# Mutating a minibinder against trans-aconitate methyltransferase

This site on an actinomycete trans-aconitate methyltransferase mixes aromatic side chains with charged and polar groups, many of them on loops. The chemical problem for a 63-residue minibinder was to cover the greasy surfaces without leaving polar groups buried and unpaired.

Target sequence: MRDDDHWARYNSHQGDRPVREQCARAMSLAGPGAGRTAADLGCGAGVETSALLGAGWRVVAVDGEPGTHARLSRAAGDRQAMLTVRTTRFQDLPELPPTDLIYAGYSLPFQARTSFDRLWTVLRASLRPGGRIAVDLFGDHDSWAGDPDMRFLTEVEARGLFDGLVIEHWHERDEPGMAFSGPKHWHVFEVIALQPLGGDLQTGGAEAVDQRVTDPGRGGEHAAG

Starting binder sequence: MDERRRRLREEFDRLEKEYMRLYGIDPDNEDDFVEFLIENSEDFKEIKDTEELEEILKEFIRF

Backbone model:
């Protein structure tokens, strides 16, 4: 059937793309997996999941697309014993195991604000000392800003997500581009941050974020802009 | 815009974002995106008139 042939052809082609630079950078910073745990949030065709498995990581791969389990099992090949697949939407993901590298490539913005905020607390709670989080976030200059089913952040809000962490990489794309629907301005924060080892890592982080966003009109029910 | 066209636009906008999340947006993948629309939307799938479908897609796809 044409539809079956299309998906097989398309998924094979997407699986040939190179590992995204953000993921490769995070892996380089973390070193060999050595049996440590990584999460691939919004794993899609499994390109990054496969790279993580090949570097010795155990991987928890998450994506809500119904074909995810079959697709990721094929991508893992002989390494399936090191792979756990969660076919679920982010809004329905209750927790992660303790994790040494959390990667999310162009996936976290595709959920409503409440889902994003809840998931972020799950991610921060799951991140082990010495672990890293490597994510792509959408900024408020993006042409899609205003979509209630997506999450867009000011630079201040984006930086606040990493309070208490050490930012190892911060790159902002803020530029014109294209989507199928036509011209689209892209605003993206590409961030890698490290959870420090030991000590009083919590002091001031949440309070600093609160101070920056305590004015009336912040947050969903407080958003004036 | 009539009700049918409005539903088609809503489906297009939703599926464009889902396609990007899964596969990224690559201008050379327009045919793959159109197939994705038809596979994942009953409203697009039910358009039997090829000329009508092409006119709607020319309106919605703006490369």
């Amino acid at each position: 059937m044409r539809d079956d042939d299309h998906w097989a052809r398309y998924n094979s082609h997407q699986g040939d793309r190179p590992v995204r630079e953000q993921c490769a950078r995070a892996m380089s910073l973390a070193g060999p997996g050595a049996g440590r745990t990584a999460a691939d949030l919004g794993c899609g065709a499994g390109v990054e999941t496969s790279a993580l498995l090949g570097a010795g990581w155990r991987v928890v791969a998450v994506d809500g697309e119904p074909g995810t389990h079959a697709r990721l099992s094929r991508a893992a090949g002989d390494r399936q014993a090191m792979l756990t697949v969660r076919t679920t939407r982010f809004q329905d993901l209750p927790e992660l195991p303790p994790t040494d590298l959390i990667y999310a490539g162009y996936s976290l913005p595709f959920q409503a604000r409440t889902s994003f905020d809840r998931l972020w607390t799950v991610l921060r709670a799951s991140l082990r000392p010495g672990g890293r989080i490597a994510v792509d976030l959408f900024g408020d200059h993006d042409s899609w800003a205003g979509d209630p089913d997506m999450r867009f952040l000011t630079e201040v809000e984006a930086r606040g997500l990493f309070d208490g962490l050490v930012i190892e990489h911060w790159h902002e794309r803020d530029e014109p581009g294209m989507a199928f629907s036509g011209p689209k301005h892209w605003h993206v924060f590409e961030v890698i941050a490290l959870q420090p080892l030991g000590g009083d890592l919590q002091t001031g982080g949440a309070e600093a974020v609160d101070q920056r966003v305590t004015d009336p009109g912040r947050g969903g029910e407080h958003a004036a802009g | 815009m009539d009700e049918r066209r409005r539903r088609l636009r809503e489906e297009f906008d939703r599926l464009e974002k889902e396609y990007m999340r899964l596969y990224g947006i690559d201008p050379d993948n327009e045919d793959d995106f159109v197939e994705f629309l038809i596979e994942n939307s009953e409203d697009f799938k039910e358009i039997k008139d090829t000329e009508e479908l092409e006119e709607i897609l020319k309106e919605f796809i703006r490369f």

Nothing here was measured; every structure and every outcome was computed.

In the starting model, the binder's first helix made much of the interface. Its Glu16 hydrogen-bonded to target Phe180 and Ser181, its Lys17 formed a salt bridge with target Asp147, and its Met20 lay against target Phe110, Trp144 and Trp186. Each step was compared with the parent sequence, meaning the best design up to that point.

## Step 1: isoleucine 61 to leucine

As a variant of the parent sequence, isoleucine 61 to leucine was predicted to be about as effective a binder. In the binder's terminal loop, leucine rested on target Phe180, which isoleucine had only grazed, but binder Phe63 lost its contacts with target Ala179 and Phe180. Gain and loss may have cancelled, and the mutation was not kept.

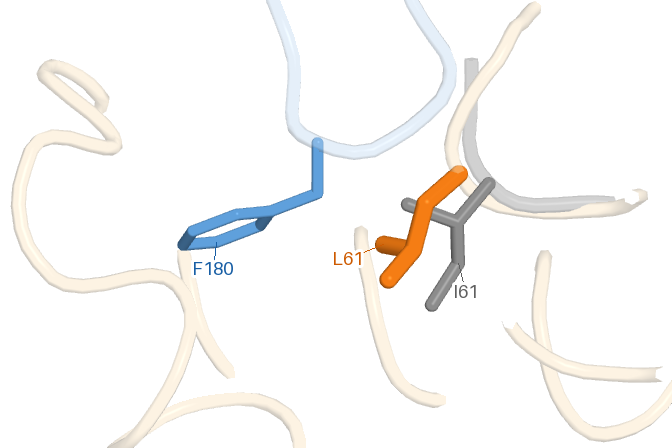
Isoleucine 61 to leucine beside target Phe180, with the old side chain gray, the new one orange and target residues blue. These views use one predicted model apiece and draw its polar contacts as dashes; the text follows the consensus of the predictions, so the two can differ.

## Step 2: arginine 21 to lysine

With arginine 21 to lysine, predicted binding came out weaker than for the parent sequence. Arginine, on the first helix, had lain against target Phe110, whereas the variant could not be placed reliably. Both residues are positive, which suggested that arginine's reach or flat guanidinium group mattered. Arginine stayed.

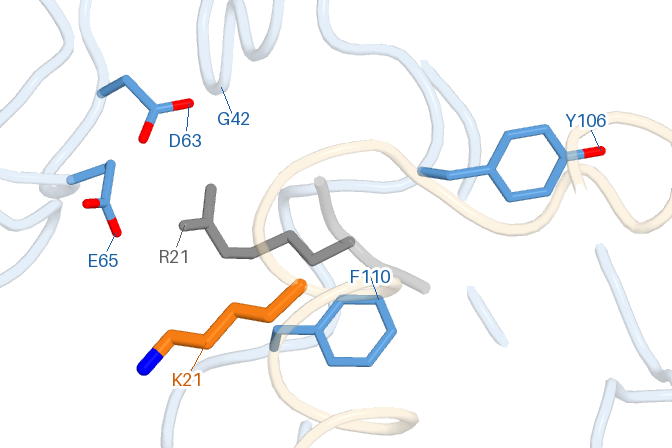
Arginine 21 to lysine, with target Asp63, Glu65, Tyr106 and Phe110.

## Step 3: leucine 22 to valine and isoleucine 61 to valine

Carrying leucine 22 to valine and isoleucine 61 to valine, the binder was expected to bind less readily. Its first-helix Leu22 had only brushed target Gly44, Asp63 and Glu65, as its Ile61 had target Phe180. The variant gave no dependable pose. Valine's poor fit to helices may have contributed, but the two effects could not be separated, and neither mutation was kept.

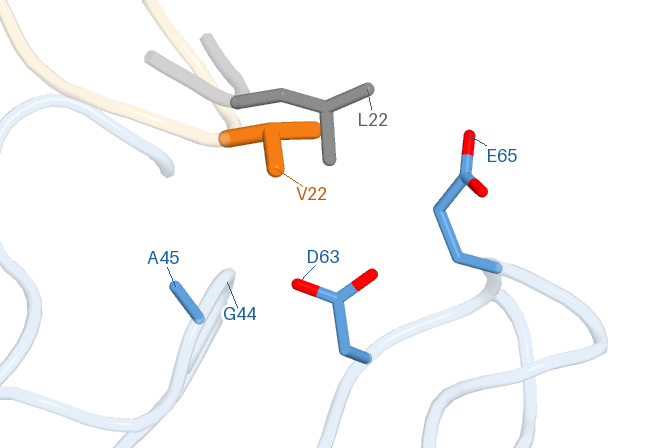
Leucine 22 to valine, with target Gly44, Ala45, Asp63 and Glu65.

## Step 4: arginine 21 to lysine and isoleucine 25 to methionine

The variant combining arginine 21 to lysine with isoleucine 25 to methionine was modelled as a weaker binder than the parent sequence. Lysine still met target Phe110, and methionine, in the loop after the first helix, kept isoleucine's contacts with target Ala179, Phe180 and Trp186. Binder Asp32 slipped off target Tyr10. Lysine had already been unfavorable alone, so methionine's effect remained unknown. Both were dropped.

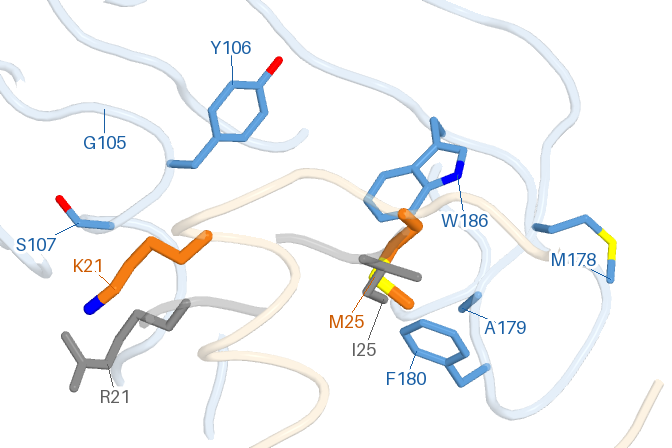
Isoleucine 25 to methionine and arginine 21 to lysine, with target Tyr106, Ala179, Phe180 and Trp186.

## Step 5: aspartate 28 to leucine

The computed effect of aspartate 28 to leucine on affinity was beneficial. The loop aspartate had made no lasting contact, while leucine settled against target Met178, Ala179 and Phe180, plausibly burying more nonpolar surface. Binder Met20 also gained target Ala179 and Phe180, although binder Asp32 left target Tyr10 and binder Phe63 left target Ala179. This variant became the parent sequence.

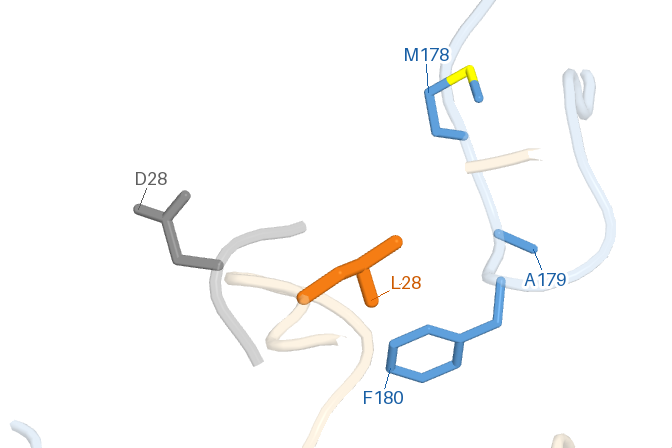
Aspartate 28 to leucine, with the old binder laid onto the new pose beside target Met178, Ala179 and Phe180.

## Step 6: aspartate 32 to leucine

Given aspartate 32 to leucine, predicted binding dropped. This second-helix position switched from target His13 to Tyr10. Binder Tyr23 and Glu35 gained contacts with target Tyr10 and His6, respectively, while binder Phe63 lost target Met178. These exchanges did not clearly explain the decline. Aspartate was retained.

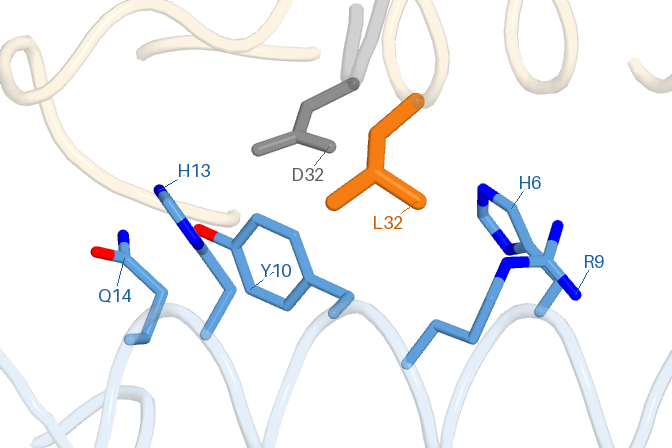
Aspartate 32 to leucine, with target His6, Arg9, Tyr10, His13 and Gln14.

## Step 7: methionine 20 to phenylalanine and proline 27 to alanine

Methionine 20 to phenylalanine with proline 27 to alanine made a stronger predicted binder than the parent sequence. Phenylalanine kept methionine's partners, target Trp144, Ala179 and Phe180. The loop alanine skimmed target Phe180, where proline had made no stable contact. Binder Tyr23 gained a backbone hydrogen bond to target Arg20, and binder Ile25 reached target Phe138. A ring may have suited the aromatic surroundings, or removing proline may have let the loop adjust. Neither mutation was tested alone, and both were carried forward.

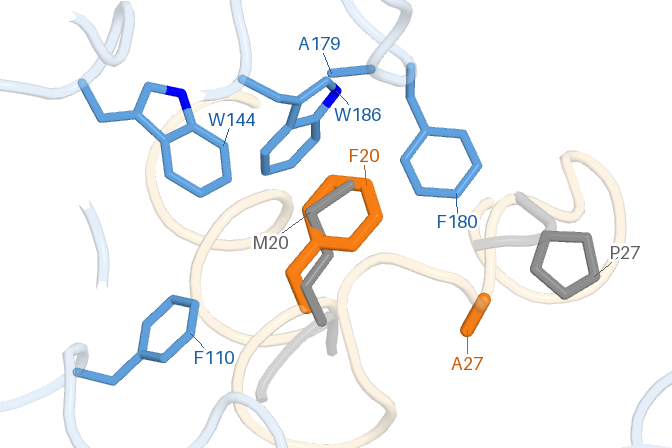
Methionine 20 to phenylalanine and proline 27 to alanine, with target Phe110, Trp144, Ala179, Phe180 and Trp186.

## Step 8: leucine 28 to aspartate

With leucine 28 to aspartate, computed binding came out about equal to that of the parent sequence. The reversal traded packing against target Met178, Ala179 and Phe180 for a glancing contact with Phe180, so the contacts did not account for the tie. Leucine stayed.

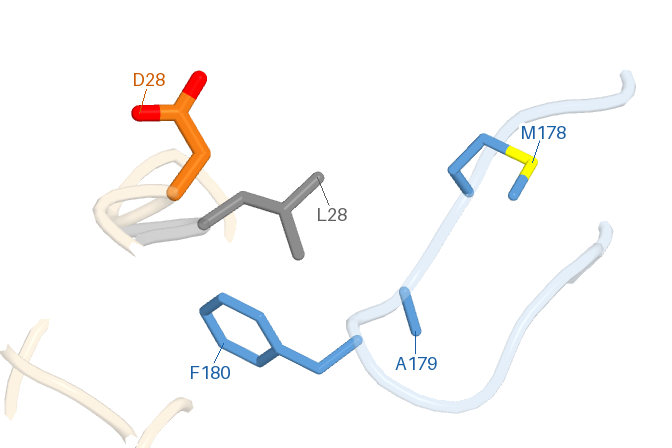
Leucine 28 to aspartate, with target Met178, Ala179 and Phe180.

## Step 9: aspartate 32 to alanine and phenylalanine 63 to arginine

After aspartate 32 to alanine and phenylalanine 63 to arginine, the binder was expected to bind much as before. In the parent sequence, these residues had leaned on target Tyr10 and Phe180, respectively. Their replacements only just reached target His13 and Met178. Neither original contact seemed essential, though opposing effects could not be excluded. The pair was not adopted.

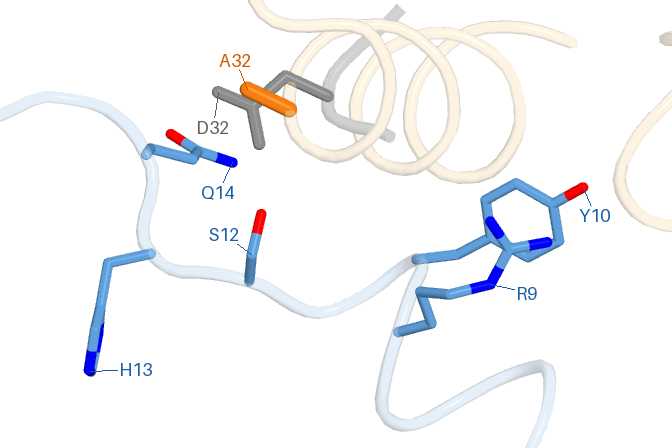
Aspartate 32 to alanine, with target Arg9, Tyr10, Ser12, His13 and Gln14.

## Step 10: arginine 21 to proline

The arginine 21 to proline variant, built from the parent sequence, was predicted to be by far the weaker binder. Arginine had covered target Phe110, and no trustworthy pose emerged with proline. Proline lacks the backbone amide hydrogen that a helix uses, so it probably disturbed the main binding helix as well as removing a useful side chain. It was discarded.

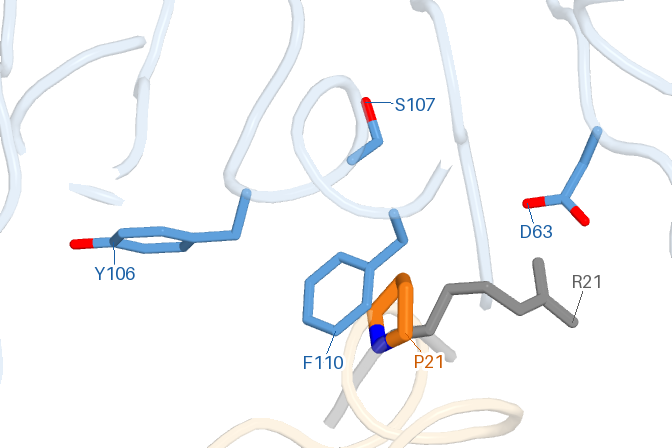
Arginine 21 to proline, with the variant laid onto the earlier design's pose beside target Asp63, Tyr106, Ser107 and Phe110.

## Step 11: arginine 62 to glycine

Little effect on affinity was expected from arginine 62 to glycine. This terminal-loop residue lost its packing against target Ser181 but kept its backbone-to-backbone hydrogen bond with target Phe180. That bond needs no side chain, which may explain the tolerance. The parent sequence stood.

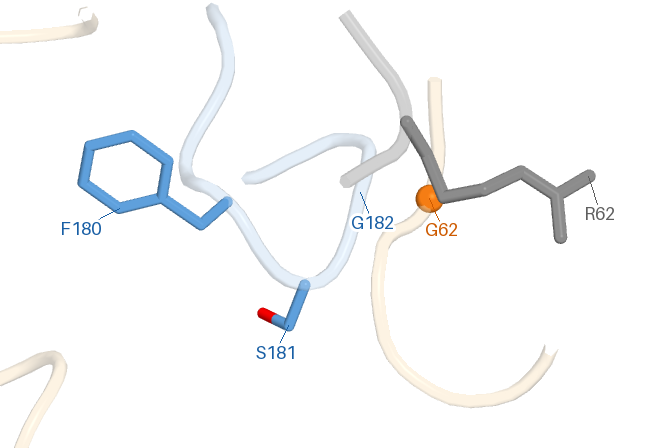
Arginine 62 to glycine, with target Phe180, Ser181 and Gly182.

## Step 12: phenylalanine 63 to tyrosine

Given phenylalanine 63 to tyrosine, modelled binding stayed roughly level. The binder's last residue kept its ring against target Phe180 and also reached target Met178. The added contact apparently counted for little, and phenylalanine remained.

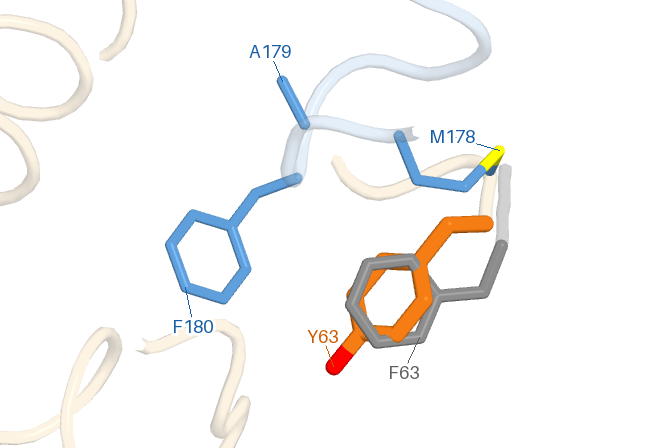
Phenylalanine 63 to tyrosine, with target Met178, Ala179 and Phe180.

## Step 13: isoleucine 25 to glycine and phenylalanine 60 to leucine

Isoleucine 25 to glycine with phenylalanine 60 to leucine made a weaker predicted binder than the parent sequence. Isoleucine had nestled among target Tyr106, Phe138 and Trp186, whereas glycine scarcely reached Tyr106 and Trp186. Position 60, on the binder's fourth helix, grazed target Phe180 and Ser181 either way, and binder Asp32 gained a hydrogen bond to target Gln14. Vacating the aromatic pocket was the likelier cause, though it was not isolated. Neither mutation was kept.

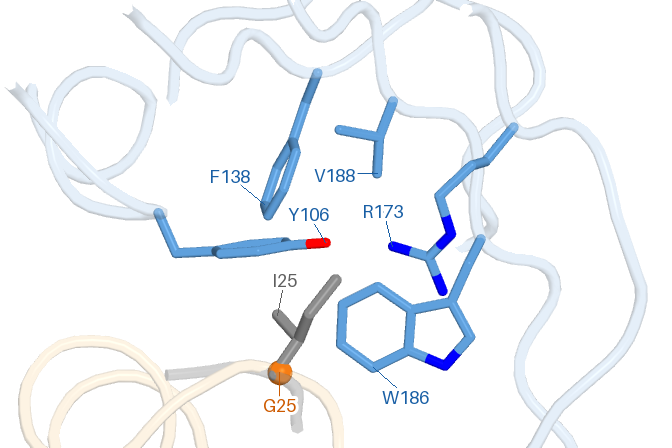
Isoleucine 25 to glycine, with target Tyr106, Phe138, Arg173, Trp186 and Val188.

## Step 14: tyrosine 23 to asparagine

With tyrosine 23 to asparagine, predicted binding came out stronger than for the parent sequence. Tyrosine, late in the first helix, had pressed against target Gln14 and made a backbone hydrogen bond to target Arg20. Asparagine only lightly touched target Arg17 and Arg20, so its own contacts did not explain the gain. A smaller polar residue may have sat more comfortably beside those arginines. The variant became the parent sequence.

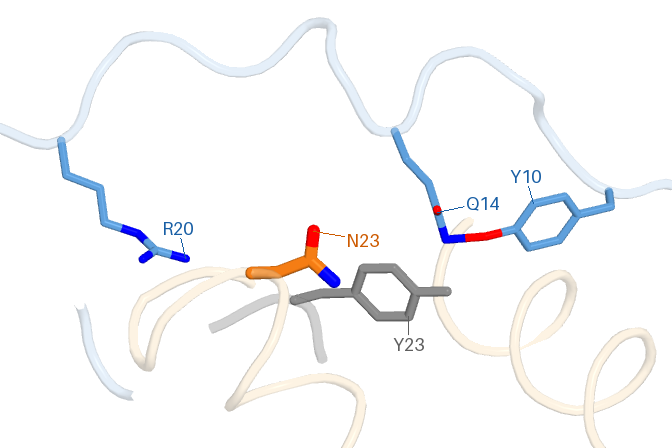
Tyrosine 23 to asparagine, with target Tyr10, Gln14 and Arg20.

## Step 15: leucine 28 to aspartate, with Asn23 present

Carrying leucine 28 to aspartate in this background, the binder was predicted to bind less readily. Packing against target Met178, Ala179 and Phe180 again shrank to a faint touch on Phe180. Binder Arg21 gained a backbone hydrogen bond to target Arg20, and binder Ile25 and Glu30 reached target Val188 and Phe180, respectively, apparently without compensating. Set beside step 8, this suggested that leucine's value depended on the surrounding sequence. Leucine was retained.

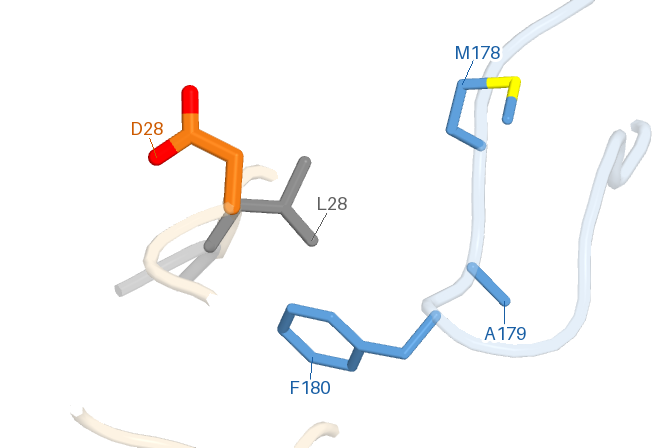
Leucine 28 to aspartate, beside target Met178, Ala179 and Phe180.

## The final design

The best design was the one from step 14, and it was predicted to bind far better than the start. It carried methionine 20 to phenylalanine, tyrosine 23 to asparagine, proline 27 to alanine and aspartate 28 to leucine.

Final binder sequence: MDERRRRLREEFDRLEKEYFRLNGIDALNEDDFVEFLIENSEDFKEIKDTEELEEILKEFIRF

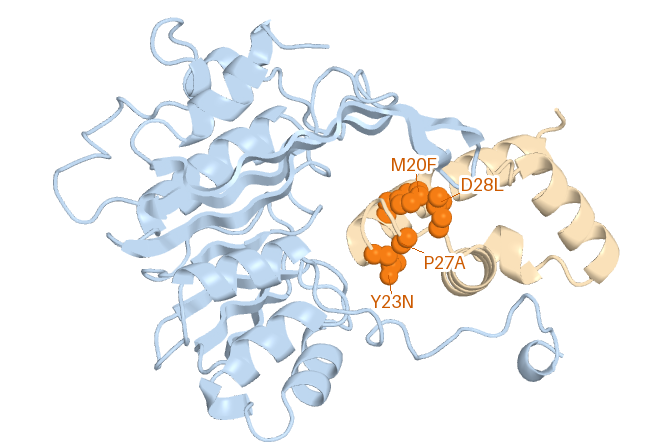
The whole final complex, with the target pale blue, the binder pale orange and side chains that differ from the start as orange spheres.

## What this target wants from a binder

The predictions favored nonpolar side chains on the binder's first helix and the loop after it. In the final model, binder Phe20 lay against target Trp144, Ala179, Phe180 and Trp186. Binder Ile25 sat among target Tyr106, Phe138, Arg173 and Trp186, and binder Leu28 covered target Met178 through Phe180. Phenylalanine at 20 was favored jointly with alanine at 27, while position 23 did better with asparagine than with tyrosine.

Polar partners framed this core. Binder Arg21 lay on target Phe110 and formed a salt bridge with target Asp63, a double role that may explain the preference for arginine. Binder Glu16 hydrogen-bonded to target Phe180 and Ser181, and binder Lys17 and Asp26 paired with target Asp147 and Arg173, respectively, though these three positions were never varied.

The binder's last three residues tolerated several changes without benefit. The predictions argued against lysine or proline at 21, leucine at 32 and, in two of three backgrounds, aspartate at 28. They also disfavored valines at 22 and 61 together, and glycine at 25 paired with leucine at 60.